Mutants of a minibinder against a CheB-type methylesterase domain

The target was the CheB-type methylesterase domain of protein-glutamate methylesterase/protein-glutamine glutaminase 6 from Anaeromyxobacter dehalogenans.

Target sequence: ELEPARVAVVGASTGGPSALQRLLAALPGELPLAVLVAQHMPERFTGAFAERLARGSHFSVVEAVDGDLVVAGRALVAPGGHHLELARGADGVLRAAVLPPGAPGPGARHCPSIDRLFRSAARMLGRRACAALLTGMGTDGRDGIAAVKAAGGLTLAESEETAVVYGMPQAAAETGAVDALLGLDALTARLVEFARDA

Starting binder sequence: SRFSSKERNRIAFNAFLFLESYVAKNHPNEDSEEEDKAFLGEVFADPDNKSAMRDLLREDPVGRADMREVLGDIFFERLLDAL

Predicted structure:
Amino acid sequence: ELEPARVAVVGASTGGPSALQRLLAALPGELPLAVLVAQHMPERFTGAFAERLARGSHFSVVEAVDGDLVVAGRALVAPGGHHLELARGADGVLRAAVLPPGAPGPGARHCPSIDRLFRSAARMLGRRACAALLTGMGTDGRDGIAAVKAAGGLTLAESEETAVVYGMPQAAAETGAVDALLGLDALTARLVEFARDA
Amino acid sequence: SRFSSKERNRIAFNAFLFLESYVAKNHPNEDSEEEDKAFLGEVFADPDNKSAMRDLLREDPVGRADMREVLGDIFFERLLDAL
Repeated sequence: ELEPARVAVVGASTGGPSALQRLLAALPGELPLAVLVAQHMPERFTGAFAERLARGSHFSVVEAVDGDLVVAGRALVAPGGHHLELARGADGVLRAAVLPPGAPGPGARHCPSIDRLFRSAARMLGRRACAALLTGMGTDGRDGIAAVKAAGGLTLAESEETAVVYGMPQAAAETGAVDALLGLDALTARLVEFARDA
Repeated sequence: SRFSSKERNRIAFNAFLFLESYVAKNHPNEDSEEEDKAFLGEVFADPDNKSAMRDLLREDPVGRADMREVLGDIFFERLLDAL
């Protein structure tokens, strides 16, 4: 299977389940795009959450398993209590890494950490990555947005117009590293554009 | 229990979605106690919701902390009182 032309990494917290359901439902299934999702959520819930997202989406949505291929039309949901990162093995194949909370890497307050997911996209993909930071309390994702921007990727944040909690997107916007601050539907349309411009 | 572990997690997840949606819309605070209690009473009138949530909070201290972060301290304490 071929590596996707574009990858979106998407982070959310409070208000995120509805936002993610709406975003994934609006993505056409034929996009040359893979999606990785970090939603702050307990470990026991992320399996059921992935199943719920799958029912409403044209994408194949599953809870990530370590080593899962990152391919177009697939969305991988970080298991709660674990970090999700983009990685390449010795064979150069783009895969999901599912890591326990004590695994080597940057310290993180949340597990899954949105910053860790976004930073991994910056490292692995550069300009082929889009980072989208949606509704949520706190500041997780702020540093990851900056990393993706510095790597030449597209950076999107949900605007106060639609964010249930305008915390994480506000923190990201304050860095100056957000390319576009958009309501959820417009943000999704911009992501579709990004994928199609591949 | 009459539900498997997976079924109990799904029941608790669905209850959590109602709680999270309520918190996001209503922004619970010191002045919203009566409204919060009424909402929590509706959700946990279903004994399956109540039992599944109690089990999760007892068995998963990391998940309990995650829920407190997402729902906020004030509402979370009212959740505990409803259970």

All structures and binding effects described here were inferred by computation, and none was observed experimentally.

The first mutant, p.Ser5Gln in binder helix 1, gave a predicted gain over the starting binder. Serine had made no consistent contact with the target, whereas the longer glutamine just reached target Arg44. A neutral polar group may suit that charged neighbor, although so faint a contact is a thin explanation. This mutant became the working design.

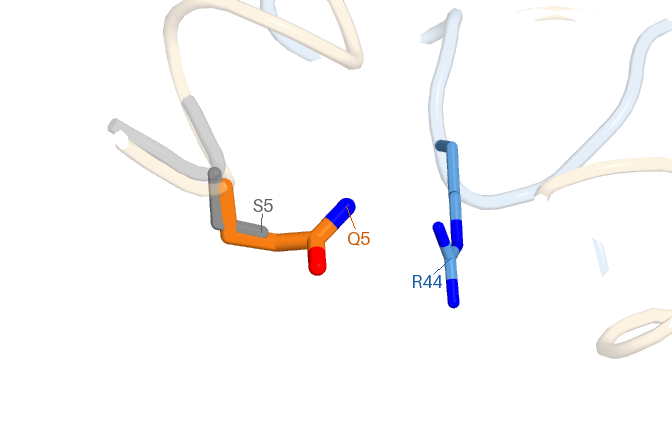
Close-up of p.Ser5Gln, with the old side chain in gray, the new one in orange and target Arg44 in blue. The close-ups each come from a single predicted structure, whose polar contacts are dashed; a bond that most other predictions lack is treated as absent in the text.

With p.Leu56Phe in helix 3, predicted affinity rose. Leucine had rested against target Arg44 and Phe45, and the aromatic ring kept both contacts while extending to target Pro42, probably covering more nonpolar surface. Elsewhere, binder Phe16 met target Met41, binder Glu20 met target Pro17, and binder Asp60 formed a salt bridge with target Arg44, against which binder Glu59 no longer lay closely. The mutation was carried forward.

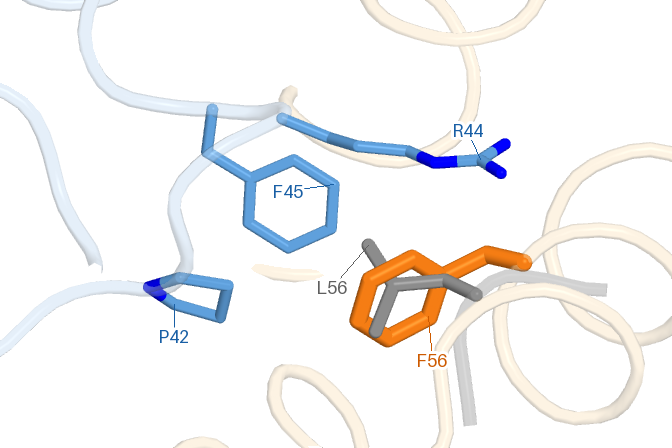
The p.Leu56Phe site with target Pro42, Arg44 and Phe45.

At the same position, p.Phe56Ile underperformed the working design in silico. Like leucine, isoleucine reached target Arg44 and Phe45 but missed Pro42, and the surrounding contact changes that had accompanied phenylalanine were reversed. The two aliphatic residues together suggested that the site rewards the breadth of a ring beyond hydrophobicity alone. Phe56 was retained.

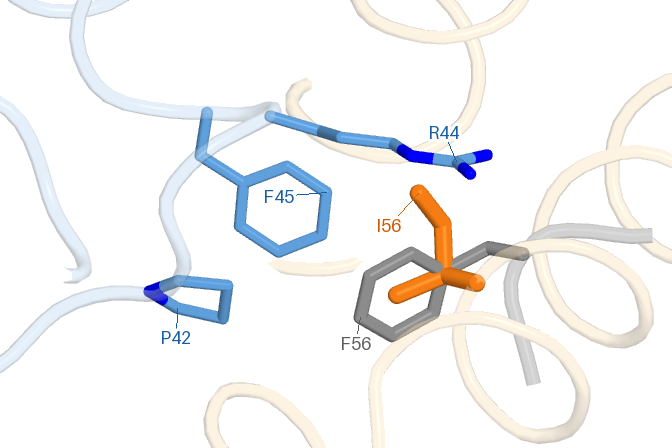
Target Pro42, Arg44 and Phe45 around p.Phe56Ile.

The helix 1 mutation p.Ala24His produced a large predicted loss and was discarded. Both side chains contacted Val164 in a target loop, but the mutant lost the contacts of binder Phe16 with target Met41 and binder Val70 with target His40, along with a salt bridge from binder Glu69 to target Arg109. The bulkier, more polar imidazole may have shifted the binder where a methyl group had fitted easily.

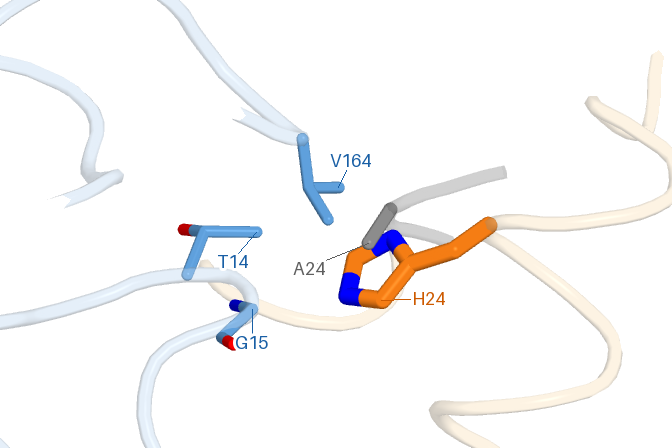
View of p.Ala24His with target Thr14, Gly15 and Val164.

One residue along, p.Lys25Ile was predicted to destabilize the complex. Lysine and isoleucine each only grazed target Val164, so the contacts did not explain the difference. The working design kept Lys25.

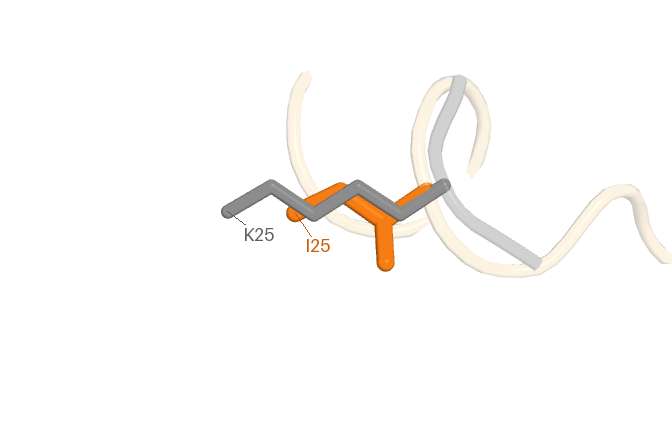
Close-up of p.Lys25Ile, with no target residue near enough to be drawn.

When p.Glu20His was introduced into helix 1, the modelled interface deteriorated. Histidine preserved the contacts of glutamate with target Thr14 and Pro17, as well as the hydrogen bond to the backbone of target Gly15. However, binder Asp60 lost its salt bridge to target Arg44. That loss may have contributed, and a carboxylate may also be the better partner for a backbone amide. Glu20 stayed.

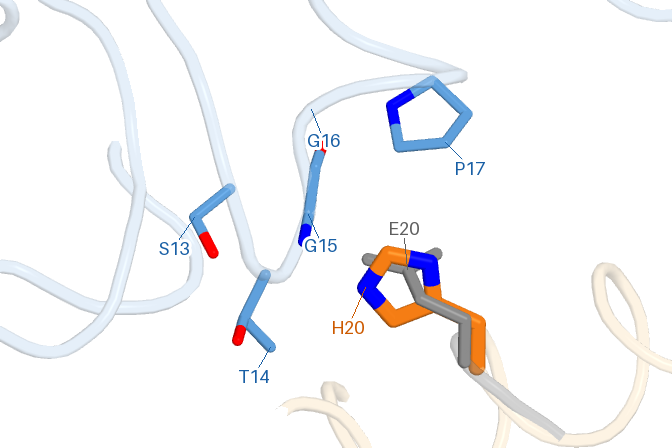
The p.Glu20His site beside target Ser13, Thr14, Gly15, Gly16 and Pro17.

For p.Glu59Tyr in helix 3, predicted affinity fell sharply. Glutamate had formed a salt bridge with target Arg44, which tyrosine merely brushed. The neutral ring apparently could not replace a negative charge beside the guanidinium group, and the mutation was dropped.

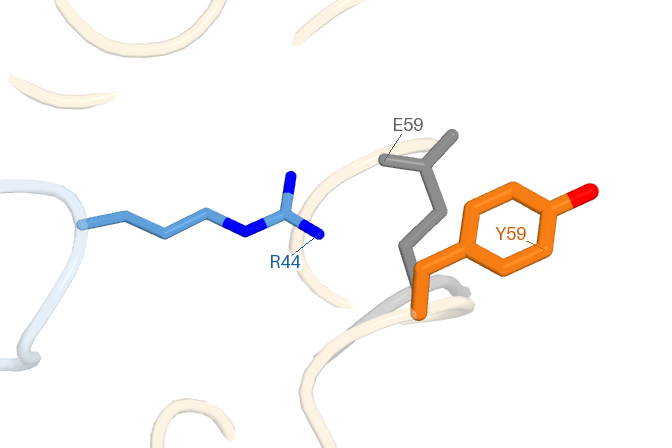
Close-up of p.Glu59Tyr with target Arg44.

The p.Arg10Gln mutant, altered in helix 1, underperformed by a wide margin in silico. Arginine had made a salt bridge with target Glu51 while lying near the like charge of target Arg55. Glutamine removed both interactions and made only marginal contact with target Ala48. The ion pair thus seemed to be worth more than any relief from repulsion, and Arg10 was kept.

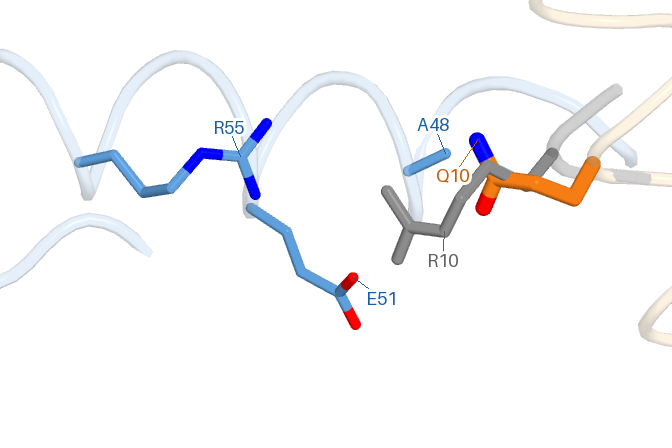
Target Ala48, Glu51 and Arg55 around p.Arg10Gln.

Placing a hydrophobic residue there, with p.Arg10Leu, gave a predicted loss, though a smaller one than with glutamine. Leucine likewise gave up the bridge to target Glu51 and scarcely reached target Ala48. A new hydrogen bond from binder Asn9 to target Arg44 may have offset part of the cost. The working design was unchanged.

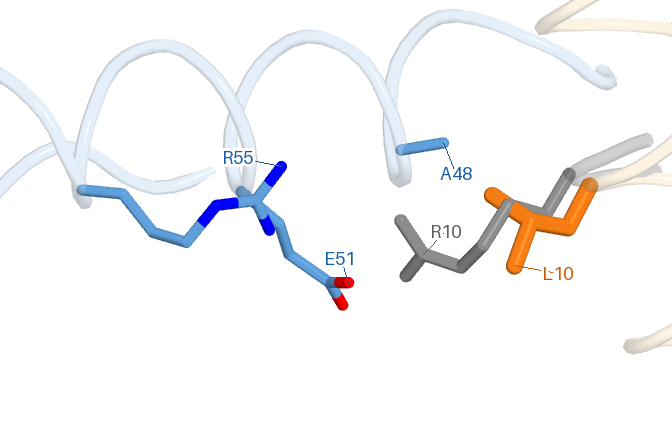
View of p.Arg10Leu with target Ala48, Glu51 and Arg55.

Near the start of helix 1, p.Gln5Arg lowered predicted affinity. Where neutral glutamine had lightly touched target Arg44, arginine brought a positive charge close to it. Repulsion plausibly outweighed the hydrogen bond that binder Asn9 gained to the same target residue, and Gln5 remained.

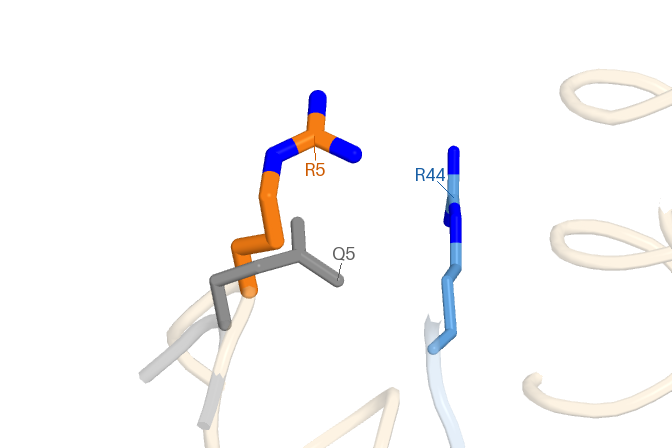
The p.Gln5Arg site with target Arg44.

The mutation p.Arg10Met was predicted to destabilize the complex severely and was not adopted. Methionine settled against target Ala48 more fully than glutamine or leucine had, yet it could not pair with target Glu51. The missing salt bridge was common to all three replacements, which pointed to charge as the main requirement at this position.

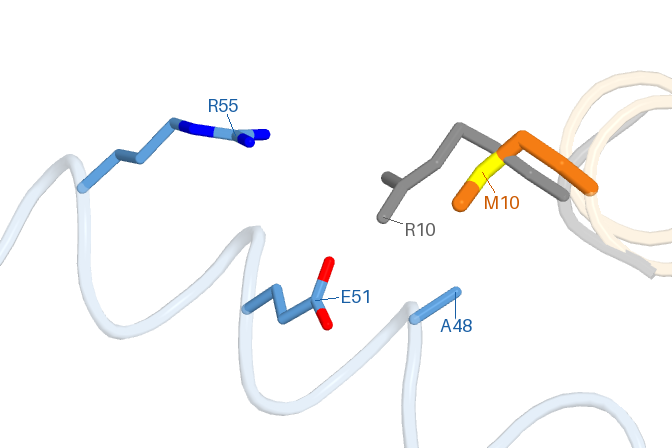
Close-up of p.Arg10Met with target Ala48, Glu51 and Arg55.

With p.Asn9Thr, also in helix 1, the modelled interface deteriorated markedly. Threonine kept the contact of asparagine with target Arg44 and added target Phe45, while binder Phe16 and Met67 both gained contact with target Pro42. These additions did not account for the outcome, although a beta-branched side chain may sit poorly at this helical position. Asn9 was retained.

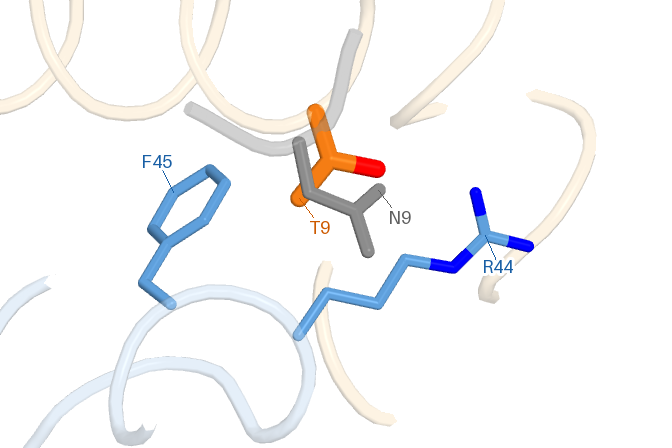
Target Arg44 and Phe45 beside p.Asn9Thr.

Adding a hydroxyl in helix 1 through p.Phe13Tyr caused a large predicted loss. Phenylalanine had nestled among target Met41, Phe45, Ala48, Phe49 and Arg52. The mutant could not be placed reliably on the target, so its contacts could not be read. This mostly nonpolar pocket may lack room or a hydrogen-bonding partner for the hydroxyl. The working design kept Phe13.

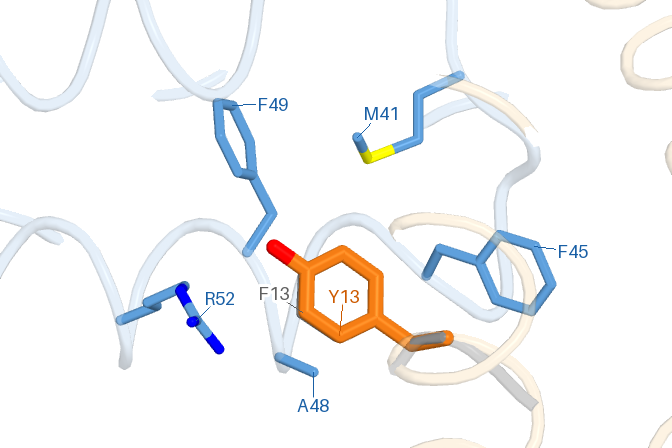
The p.Phe13Tyr site with target Met41, Phe45, Ala48, Phe49 and Arg52.

After the charge reversal p.Glu59Lys in helix 3, predicted affinity fell steeply. The salt bridge to target Arg44 gave way to a glancing contact, and new packing of binder Asp60 against that arginine did not compensate. Taken with the tyrosine mutant, this suggested a need for an acidic residue here, and Glu59 stayed.

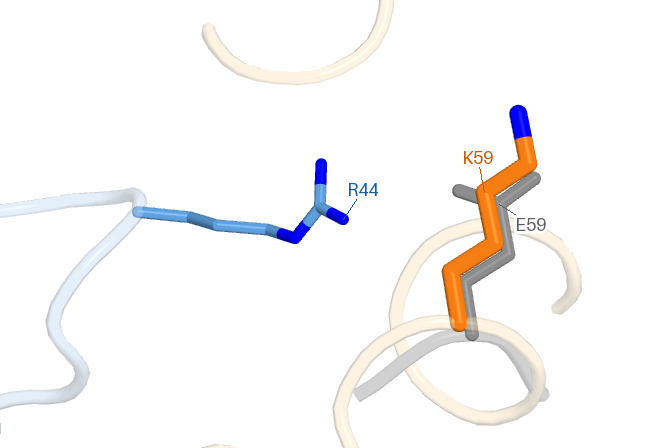
View of p.Glu59Lys with target Arg44.

The helix 4 mutant p.Asp66Trp greatly outperformed the working design in silico. Aspartate had contacted only target Pro42, whereas tryptophan spread across target His40, Met41, Pro42 and Phe45 and hydrogen-bonded to the His40 backbone. The indole probably suited this patch because it combines a broad nonpolar face with a hydrogen-bond donor. Binder Arg10 also gained contact with target Ala48 and was no longer close to target Arg55, while binder Phe16 and Glu20 lost their contacts with target Met41 and Pro17, respectively. The mutation was kept.

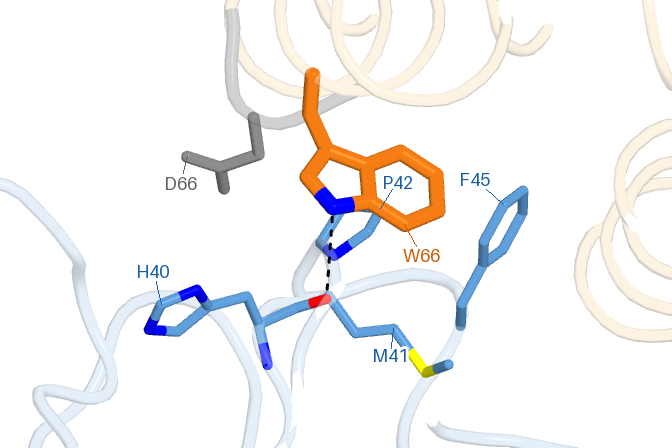
Close-up of p.Asp66Trp with target His40, Met41, Pro42 and Phe45.

The highest-ranked design of the series was p.Ser5Gln/p.Leu56Phe/p.Asp66Trp, which showed a large predicted gain over the starting binder and a confidently modelled interface.

Final binder sequence: SRFSQKERNRIAFNAFLFLESYVAKNHPNEDSEEEDKAFLGEVFADPDNKSAMRDFLREDPVGRAWMREVLGDIFFERLLDAL

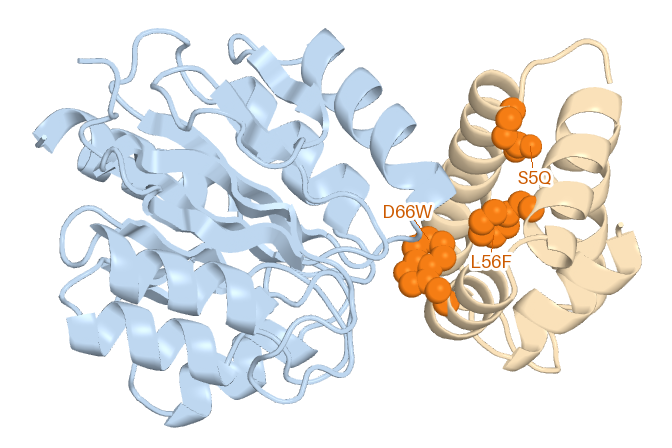
The whole final complex, with the target in pale blue, the binder in pale orange and the side chains from p.Ser5Gln/p.Leu56Phe/p.Asp66Trp as orange spheres.

Overall, the predictions favored a binder that surrounds target Phe45 and the adjoining His40 to Pro42 loop with nonpolar side chains. Binder Phe13 occupied the pocket, Phe56 and Trp66 extended aromatic cover onto the loop, and Ala12, Phe16 and Met67, which were not varied, also lay against target Phe45. Around this core the models preferred complementary charges, with binder Arg10 joining Lys6 opposite target Glu51 and binder Glu59 opposite target Arg44. They also favored neutral amides at binder positions 5 and 9, glutamate at 20, a small alanine at 24 and, for unclear reasons, lysine at 25. The changes they disfavored were breaking the salt bridges at 10 or 59, placing positive charge beside target Arg44, adding a hydroxyl at 13, introducing threonine at 9 or histidine at 20 or 24, and exchanging the ring at 56 for a smaller aliphatic side chain.